# Mutating a nanobody against a VOC family protein

The target is a VOC family protein from Bacteroidota, possibly a single domain of it.

Target sequence: MAVPYKPAGFHNVTACTRVEDAPGCVAFLKRVFDAQDEGPELRNVKKDDGSFHVAEVKIGDTIIMVFQANEQWQAQPFSVYLYVEDCDLVYERAIANGAMSLMEPADLFYGDRNGGIRDAWGNEWWIATHKEDVSLGELAKRENAMRS

Starting nanobody, numbered sequentially: QVQLQESGGGLVQAGGSLRLSCAASGRTDDIQLMGWFRQAPGKEREFVAAIFTATDRPKYVDSVKGRFTISRDNSKNTVYLEMNSLKPEDTAVYYCGASTTLTGSYSKPEYYDYWGQGTQVTVSS

Computed backbone of the complex, before any changes:
Amino acid sequence: MAVPYKPAGFHNVTACTRVEDAPGCVAFLKRVFDAQDEGPELRNVKKDDGSFHVAEVKIGDTIIMVFQANEQWQAQPFSVYLYVEDCDLVYERAIANGAMSLMEPADLFYGDRNGGIRDAWGNEWWIATHKEDVSLGELAKRENAMRS
Amino acid sequence: QVQLQESGGGLVQAGGSLRLSCAASGRTDDIQLMGWFRQAPGKEREFVAAIFTATDRPKYVDSVKGRFTISRDNSKNTVYLEMNSLKPEDTAVYYCGASTTLTGSYSKPEYYDYWGQGTQVTVSS
């Protein structure tokens, strides 16, 4: 029987970041976002020589990939939108662990509370908590009021 | 270890004001969160306000927003709670808490590592 085209635990799109100090980045994700780098759905193999190529890490329900940059595959950080239970707490934890603020947490017109940070590897994380389901009609009304 | 010392409690008429202080001593470099909780007789300790030491950003329980202000003096490792427009239902023992981690929640007492002895606030009608 053929294996499924997509491994268990993955979605059809997986975010990938490529950074100069991938081990340090993974440690940051574990401290700040409770990222897990062990588990049955993760394909991480410990190398005897200590080399690092890629890590799969799970944040909440989603696996992302962290690649070690090199001369051929230079750094290419990502920008992602991350839902957490308490975005104020996670934003503060990011800053305490060396991230730069891009935007302090605020309630936004589309129903999320959101704050933005840039980590030491250049990745942008827009850390959010969903607060309100906003209908399409109300969303359009709010957006027009902001632009006037 | 961190030691917390509250002060500034007392008796005040409804509508009045008090300023509570919480001085931290010991290994204060590791403190990432300081907060105020209160406990009325027969009730659980409830969240009032907190401040994150990395940013000095405050959080409040809804019932005190606009009336209470939490602030911090870095040079003194001291956190203040300015309480205005006090109501009889604000009557409680007020406790200062501190945490060296930002895990779980800022609004639940189980995530605070250190506590002061408490200071009584009594608001008469």
């Amino acid at each position: 029987m053929a294996v499924p085209y997509k491994p268990a635990g993955f979605h059809n799109v997986t975010a990938c970041t490529r950074v100069e100090d991938a081990p340090g980045c993974v440690a940051f994700l574990k401290r700040v976002f409770d990222a897990q780098d062990e588990g049955p759905e993760l394909r991480n193999v410990k190398k005897d020589d200590g080399s690092f190529h890629v890590a799969e890490v799970k944040i909440g329900d989603t696996i992302i990939m962290v690649f070690q940059a090199n001369e051929q595959w230079q750094a290419q950080p990502f920008s992602v939108y991350l839902y957490v239970e308490d975005c104020d707490l996670v934003y503060e934890r990011a800053i305490a662990n060396g991230a730069m603020s891009l935007m302090e947490p605020a309630d936004l017109f589309y129903g999320d509370r959101n704050g933005g940070i840039r980590d030491a590897w250049g990745n942008e994380w827009w850390i959010a908590t969903h607060k309100e389901d906003v209908s399409l009609g109300e969303l359009a009304k709010r957006e027009n009021a902001m632009r006037s | 270890q961190v030691q917390l010392q509250e002060s500034g409690g007392g008796l005040v008429q409804a509508g009045g004001s008090l300023r509570l202080s919480c001085a931290a001593s010991g290994r204060t470099d590791d403190i990432q969160l300081m907060g105020w909780f209160r406990q009325a007789p027969g009730k659980e300790r409830e969240f009032v306000a907190a401040i994150f030491t990395a940013t000095d950003r405050p959080k409040y329980v809804d019932s005190v927003k606009g009336r209470f202000t939490i602030s911090r003096d870095n040079s003194k490792n001291t956190v203040y709670l300015e309480m205005n427009s006090l109501k009889p239902e604000d009557t409680a023992v007020y406790y200062c808490g501190a945490s060296t981690t930002l895990t779980g929640s800022y609004s639940k007492p189980e995530y605070y590592d250190y506590w002061g002895q408490g200071t009584q606030v009594t608001v008469s009608s």

The target's site is a helical stretch bearing D88, L89, E92, R93, I95 and A96, bordered by loop residues D86, E104 and P105 and strand residue R113. All structures and outcomes here are computed predictions, not laboratory measurements. Mutations are always in the nanobody, and each design is compared with the template, the best design so far.

## L102D/T103K

In CDR3, L102 packs against target L89, E92 and R93 and makes a backbone hydrogen bond to R93, while T103 grazes L89 and R93. Does L102D/T103K make a better binder?

No, a far worse one is predicted, with no reliable pose. Aspartate probably suits leucine's greasy contact poorly, especially beside acidic E92.

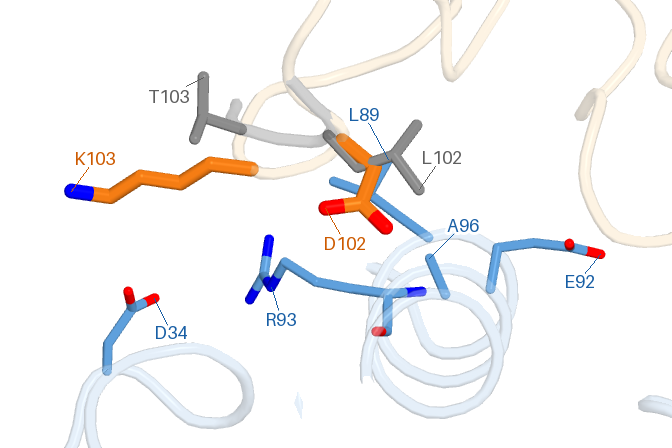
L102D/T103K laid onto the template's pose near target L89, E92 and R93, with old side chains gray, new ones orange and target residues blue. These views use one predicted model apiece and draw its polar contacts as dashes; a bond that most other predictions lack is treated as absent in the text.

## G104E/Y106R

Also in CDR3, G104 brushes target L89 and Y106 rests on target D86. Does G104E/Y106R impair binding?

Yes, severely, by prediction. No convincing complex emerges, so any attraction between arginine and D86 apparently cannot offset the other changes.

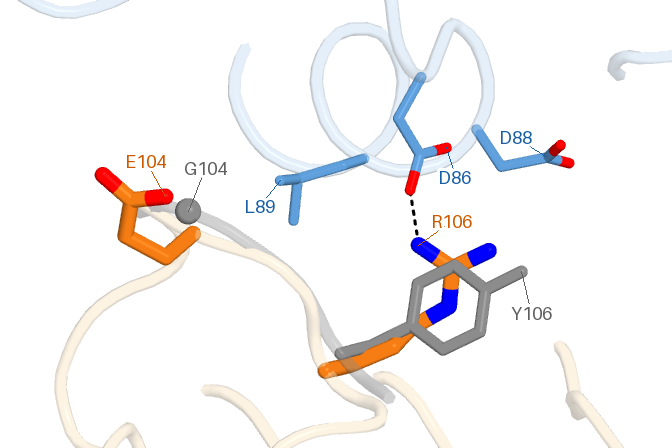
G104E/Y106R near target D86, D88 and L89.

## R57H/S105R

R57, in CDR2, forms salt bridges with target D88, E92 and E104, and CDR3's S105 skims target L89. What does R57H/S105R do to affinity?

It sharply lowers predicted affinity and leaves the pose uncertain. Histidine, shorter and mostly neutral, probably cannot serve three carboxylates.

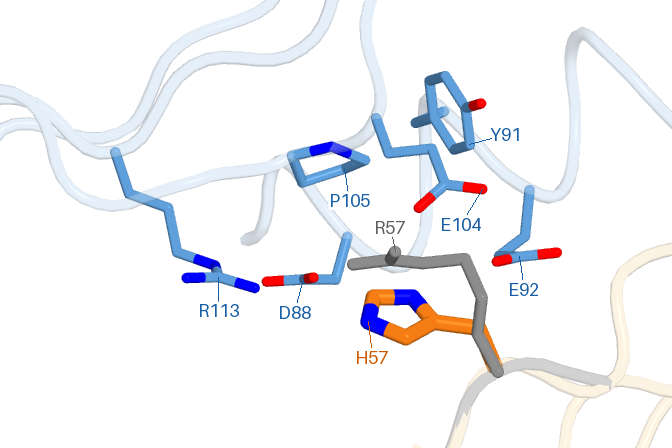
R57H laid onto the template's pose near target D88, E92 and E104.

## Q32L/A54K

Q32, in CDR1, just reaches target A96, against which CDR2's A54 packs. Does the Q32L/A54K variant hold on more tightly?

Seemingly yes, in the prediction, and it becomes the template. Both L32 and K54 pack against A96. Leucine plausibly offers alanine's methyl group a better nonpolar partner than glutamine does, though lysine may share the credit.

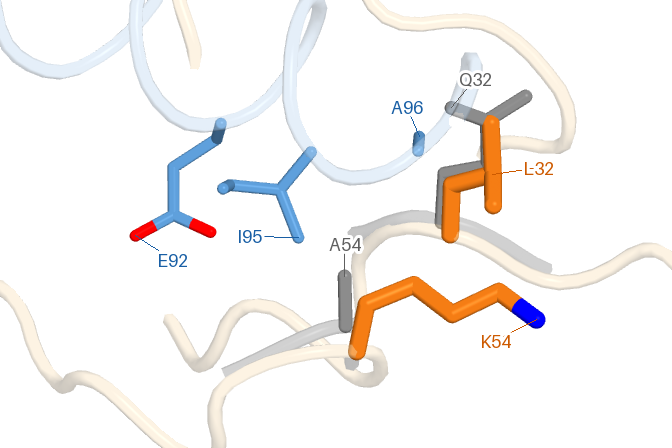
Q32L/A54K near target E92, I95 and A96.

## T55H/R57F

CDR2's T55 hydrogen-bonds to target E92 and packs against E92 and I95, while R57 bridges the three acids. How would a binder carrying T55H/R57F fare?

Likely worse than the template. H55 hydrogen-bonds to target E92 and E104, F57 lies against target D88, E92 and P105, and binder K59 gains a salt bridge to D86. These gains apparently do not repay the loss of arginine's salt bridges and the packing on I95 and A96.

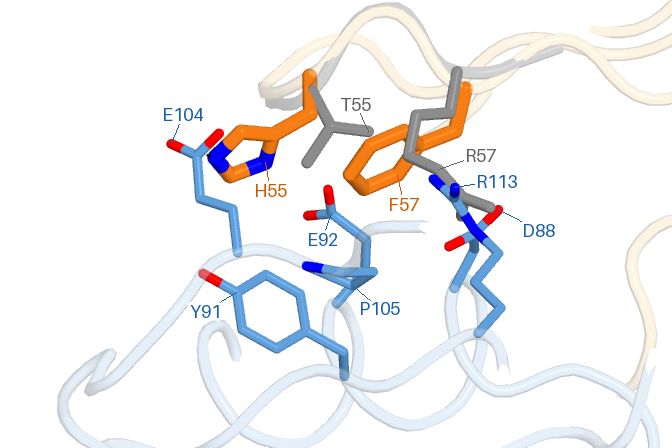
T55H/R57F near target D88, E92 and E104, with the template laid onto the new pose.

## F52P/R57L

CDR2's F52 lies against target E92, one of R57's partners. Would F52P/R57L compromise the binder's hold?

Yes, the predicted hold weakens greatly, and no dependable pose remains. Leucine cannot form salt bridges, and proline removes the aromatic ring and may distort the loop.

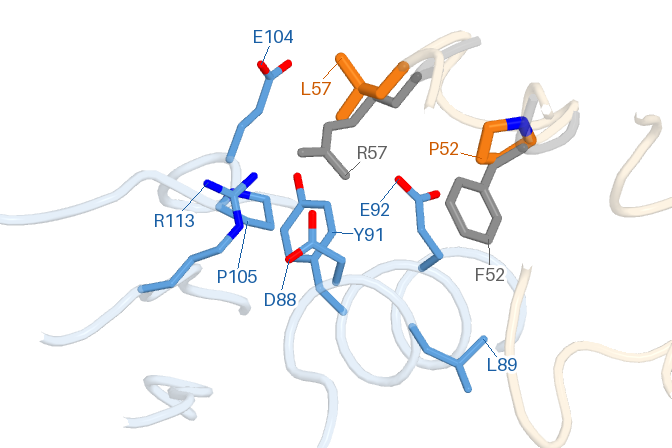
F52P/R57L near target D88, E92 and E104.

## L102F/G104N

L102 sits against target L89, E92 and R93, and G104 lightly touches L89. Does L102F/G104N improve the binder?

No, it is predicted to be much worse, without a trustworthy pose. Phenylalanine preserves nonpolar character, so its shape or the loss of glycine may be responsible.

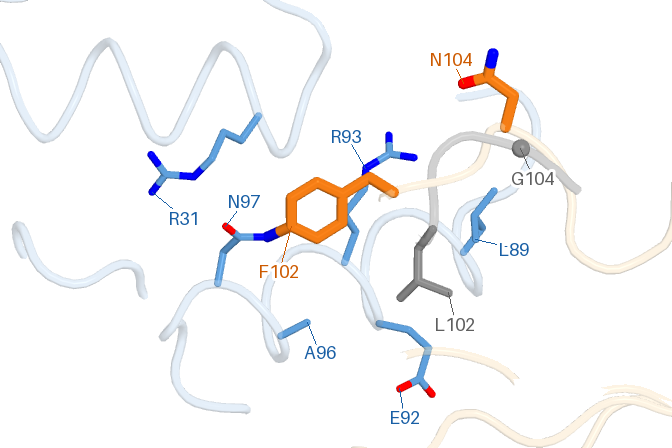
L102F/G104N near target L89, E92 and R93.

## L32A/G104F

L32 packs against target A96, while G104 has only its slight contact with L89. Does L32A/G104F impair binding?

Yes, predicted binding suffers. A32 loses steady contact, probably because it is too short, and F104 still only grazes L89. Binder T103 gains a backbone hydrogen bond to target R93, without rescuing the design.

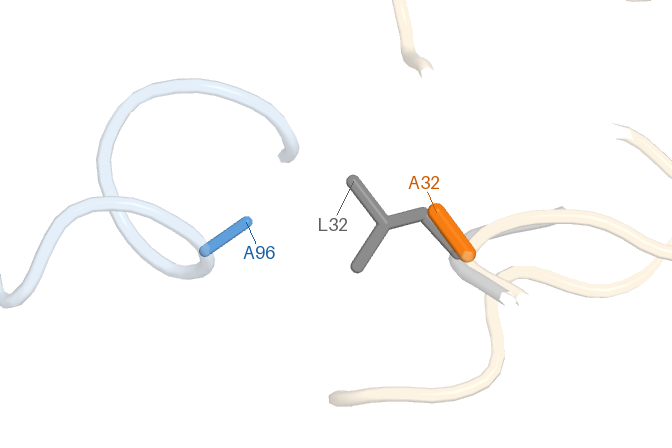
L32A near target A96.

## S105H/Y106F

In this template, S105 brushes target L89 and Y106 only skims D86. What does S105H/Y106F do to affinity?

It lowers the computed affinity. H105 grazes D86 and L89, and F106 has no steady contact. Tyrosine's hydroxyl may help near D86, but such faint contacts explain little.

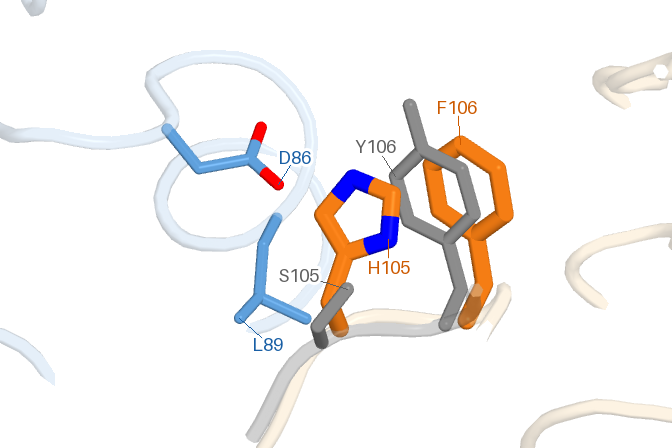
S105H/Y106F near target D86 and L89.

## T55N/L102I

T55 and L102 both pack against target E92, and they hydrogen-bond to E92 and R93 respectively. Does the T55N/L102I variant grip more tightly?

Seemingly not: its predicted grip loosens greatly and the pose is unresolved. Both mutations are fairly conservative, suggesting that exact shape matters at one or both positions.

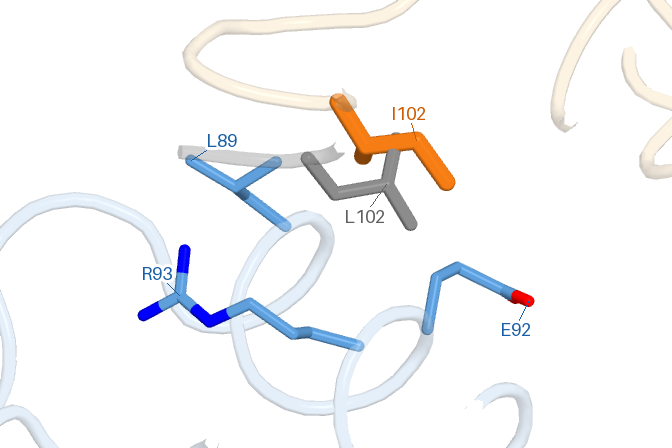
L102I near target L89, E92 and R93.

## L32F/S105L

L32 meets target A96, and S105 lies at the edge of L89. How would L32F/S105L fare against the template?

Likely far worse, with no credible pose. Extra nonpolar bulk may crowd either position.

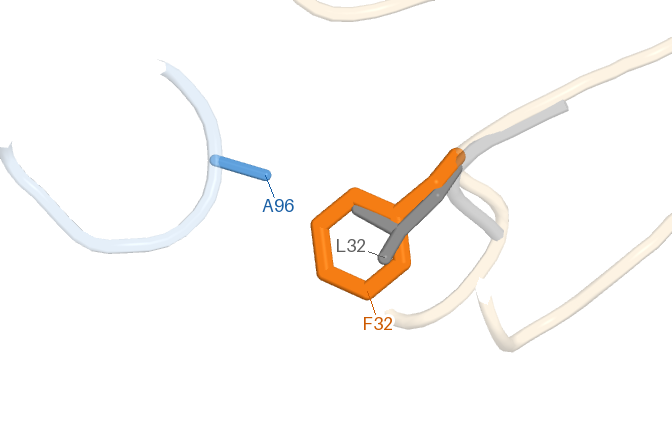
L32F near target A96.

## G104L/Y106E

G104 and Y106 make glancing contact with target L89 and D86 respectively. Would G104L/Y106E compromise the hold?

Yes, probably severely, as the complex is no longer reliably modelled. Glutamate may be repelled by D86, and the loop may need glycine's flexibility.

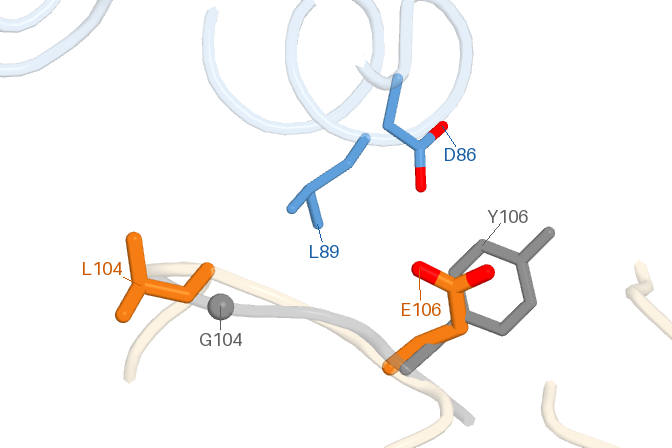
G104L/Y106E near target D86 and L89.

## L32W/T55R

L32 covers target A96, and T55 nestles against E92 and I95. Does L32W/T55R make a better binder?

No, the prediction is far worse and gives no firm pose. Although arginine complements E92 in charge, either new side chain may be too large.

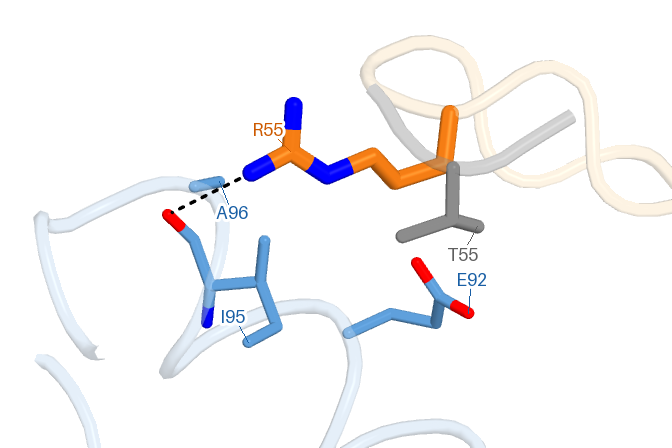
T55R near target E92, I95 and A96.

## R57Q/Y106L

R57 pairs with target D88, E92 and E104, and Y106 brushes D86. Does R57Q/Y106L impair binding?

Yes, predicted binding drops steeply. Q57 merely grazes the acids, L106 skims D86, and binder K54 stops packing against A96. The lost salt bridges suggest that a neutral polar group cannot replace arginine.

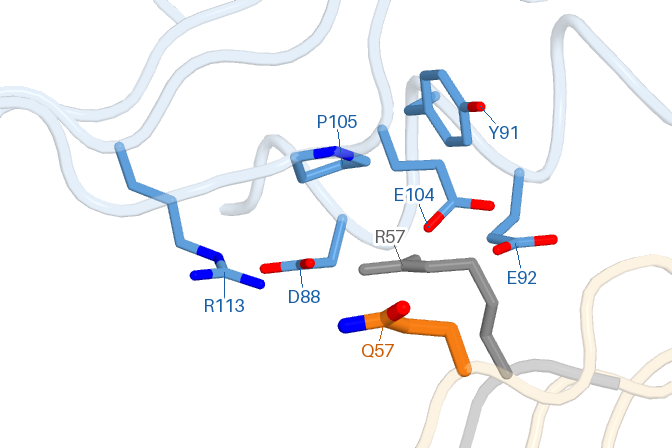
R57Q near target D88, E92 and E104.

## D56N/T103G

CDR2's D56 has no steady target contact, and T103 just touches target R93. What does D56N/T103G do to affinity?

It raises predicted affinity, and this design becomes the template. G103 makes a backbone hydrogen bond to R93, although L102 stops packing against L89. Glycine may let the loop settle closer. N56 still makes no steady contact, but shedding a negative charge near an acidic site could also help.

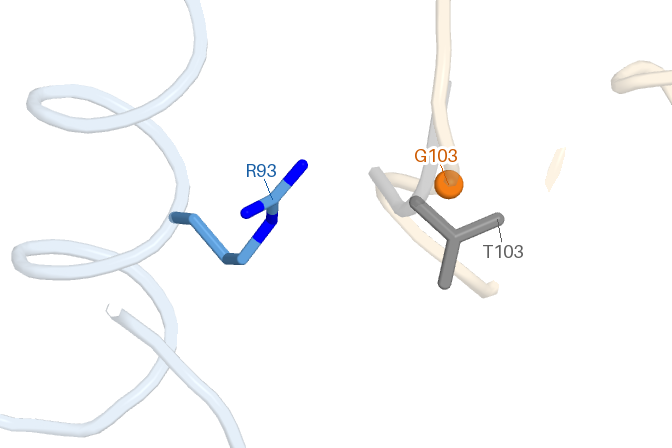
T103G near target R93.

## F52D/G104A

F52 rests on target E92, and G104 brushes L89 and R93. Does the F52D/G104A variant hold on more tightly?

Seemingly not: its modelled grip is far weaker, with no settled pose. Aspartate probably places like charge against E92, though alanine may also disturb CDR3.

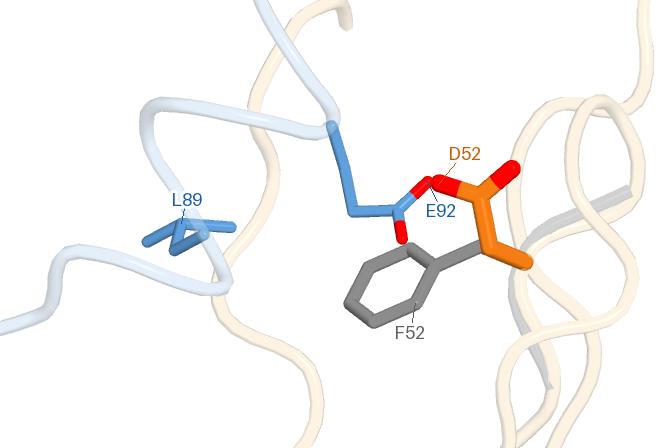
F52D laid onto the template's pose near target L89 and E92.

## The resulting nanobody

The best design carries Q32L/A54K/D56N/T103G. It is predicted to bind far better than the start, and its modelled interface is moderately confident.

Final sequence: QVQLQESGGGLVQAGGSLRLSCAASGRTDDILLMGWFRQAPGKEREFVAAIFTKTNRPKYVDSVKGRFTISRDNSKNTVYLEMNSLKPEDTAVYYCGASTTLGGSYSKPEYYDYWGQGTQVTVSS

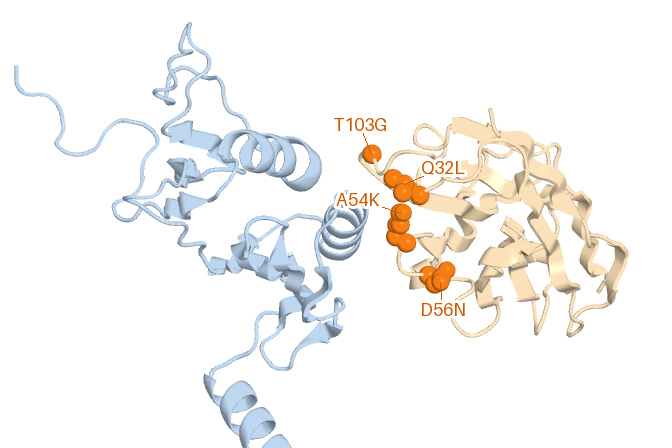
The final complex, with the target pale blue, the binder pale orange and side chains that differ from the start as orange spheres.

## What this target wants

Because the mutations come in pairs, each preference is an inference. The predictions favor positive charge facing the target's acids: binder R57 bridges D88, E92 and E104, and K59 also pairs with D88, despite target R113 nearby. Every design replacing R57 fares worse.

Along the target helix, they favor aromatic F52 on E92, compact, hydrogen-bonding T55 against E92 and I95, and medium-sized, nonpolar L32 on A96. In CDR3, they favor L102 packing against E92 and R93, with the backbones of L102 and G103 hydrogen-bonding to R93. K54 and N56 accompany gains, but their own contributions are unclear.

The predictions discourage acids facing target E92 or D86, aromatic bulk at binder position 32, and larger side chains at 55. They also favor leaving the binder's G104, S105 and Y106 alone: their contacts are light, yet every design that alters them loses ground.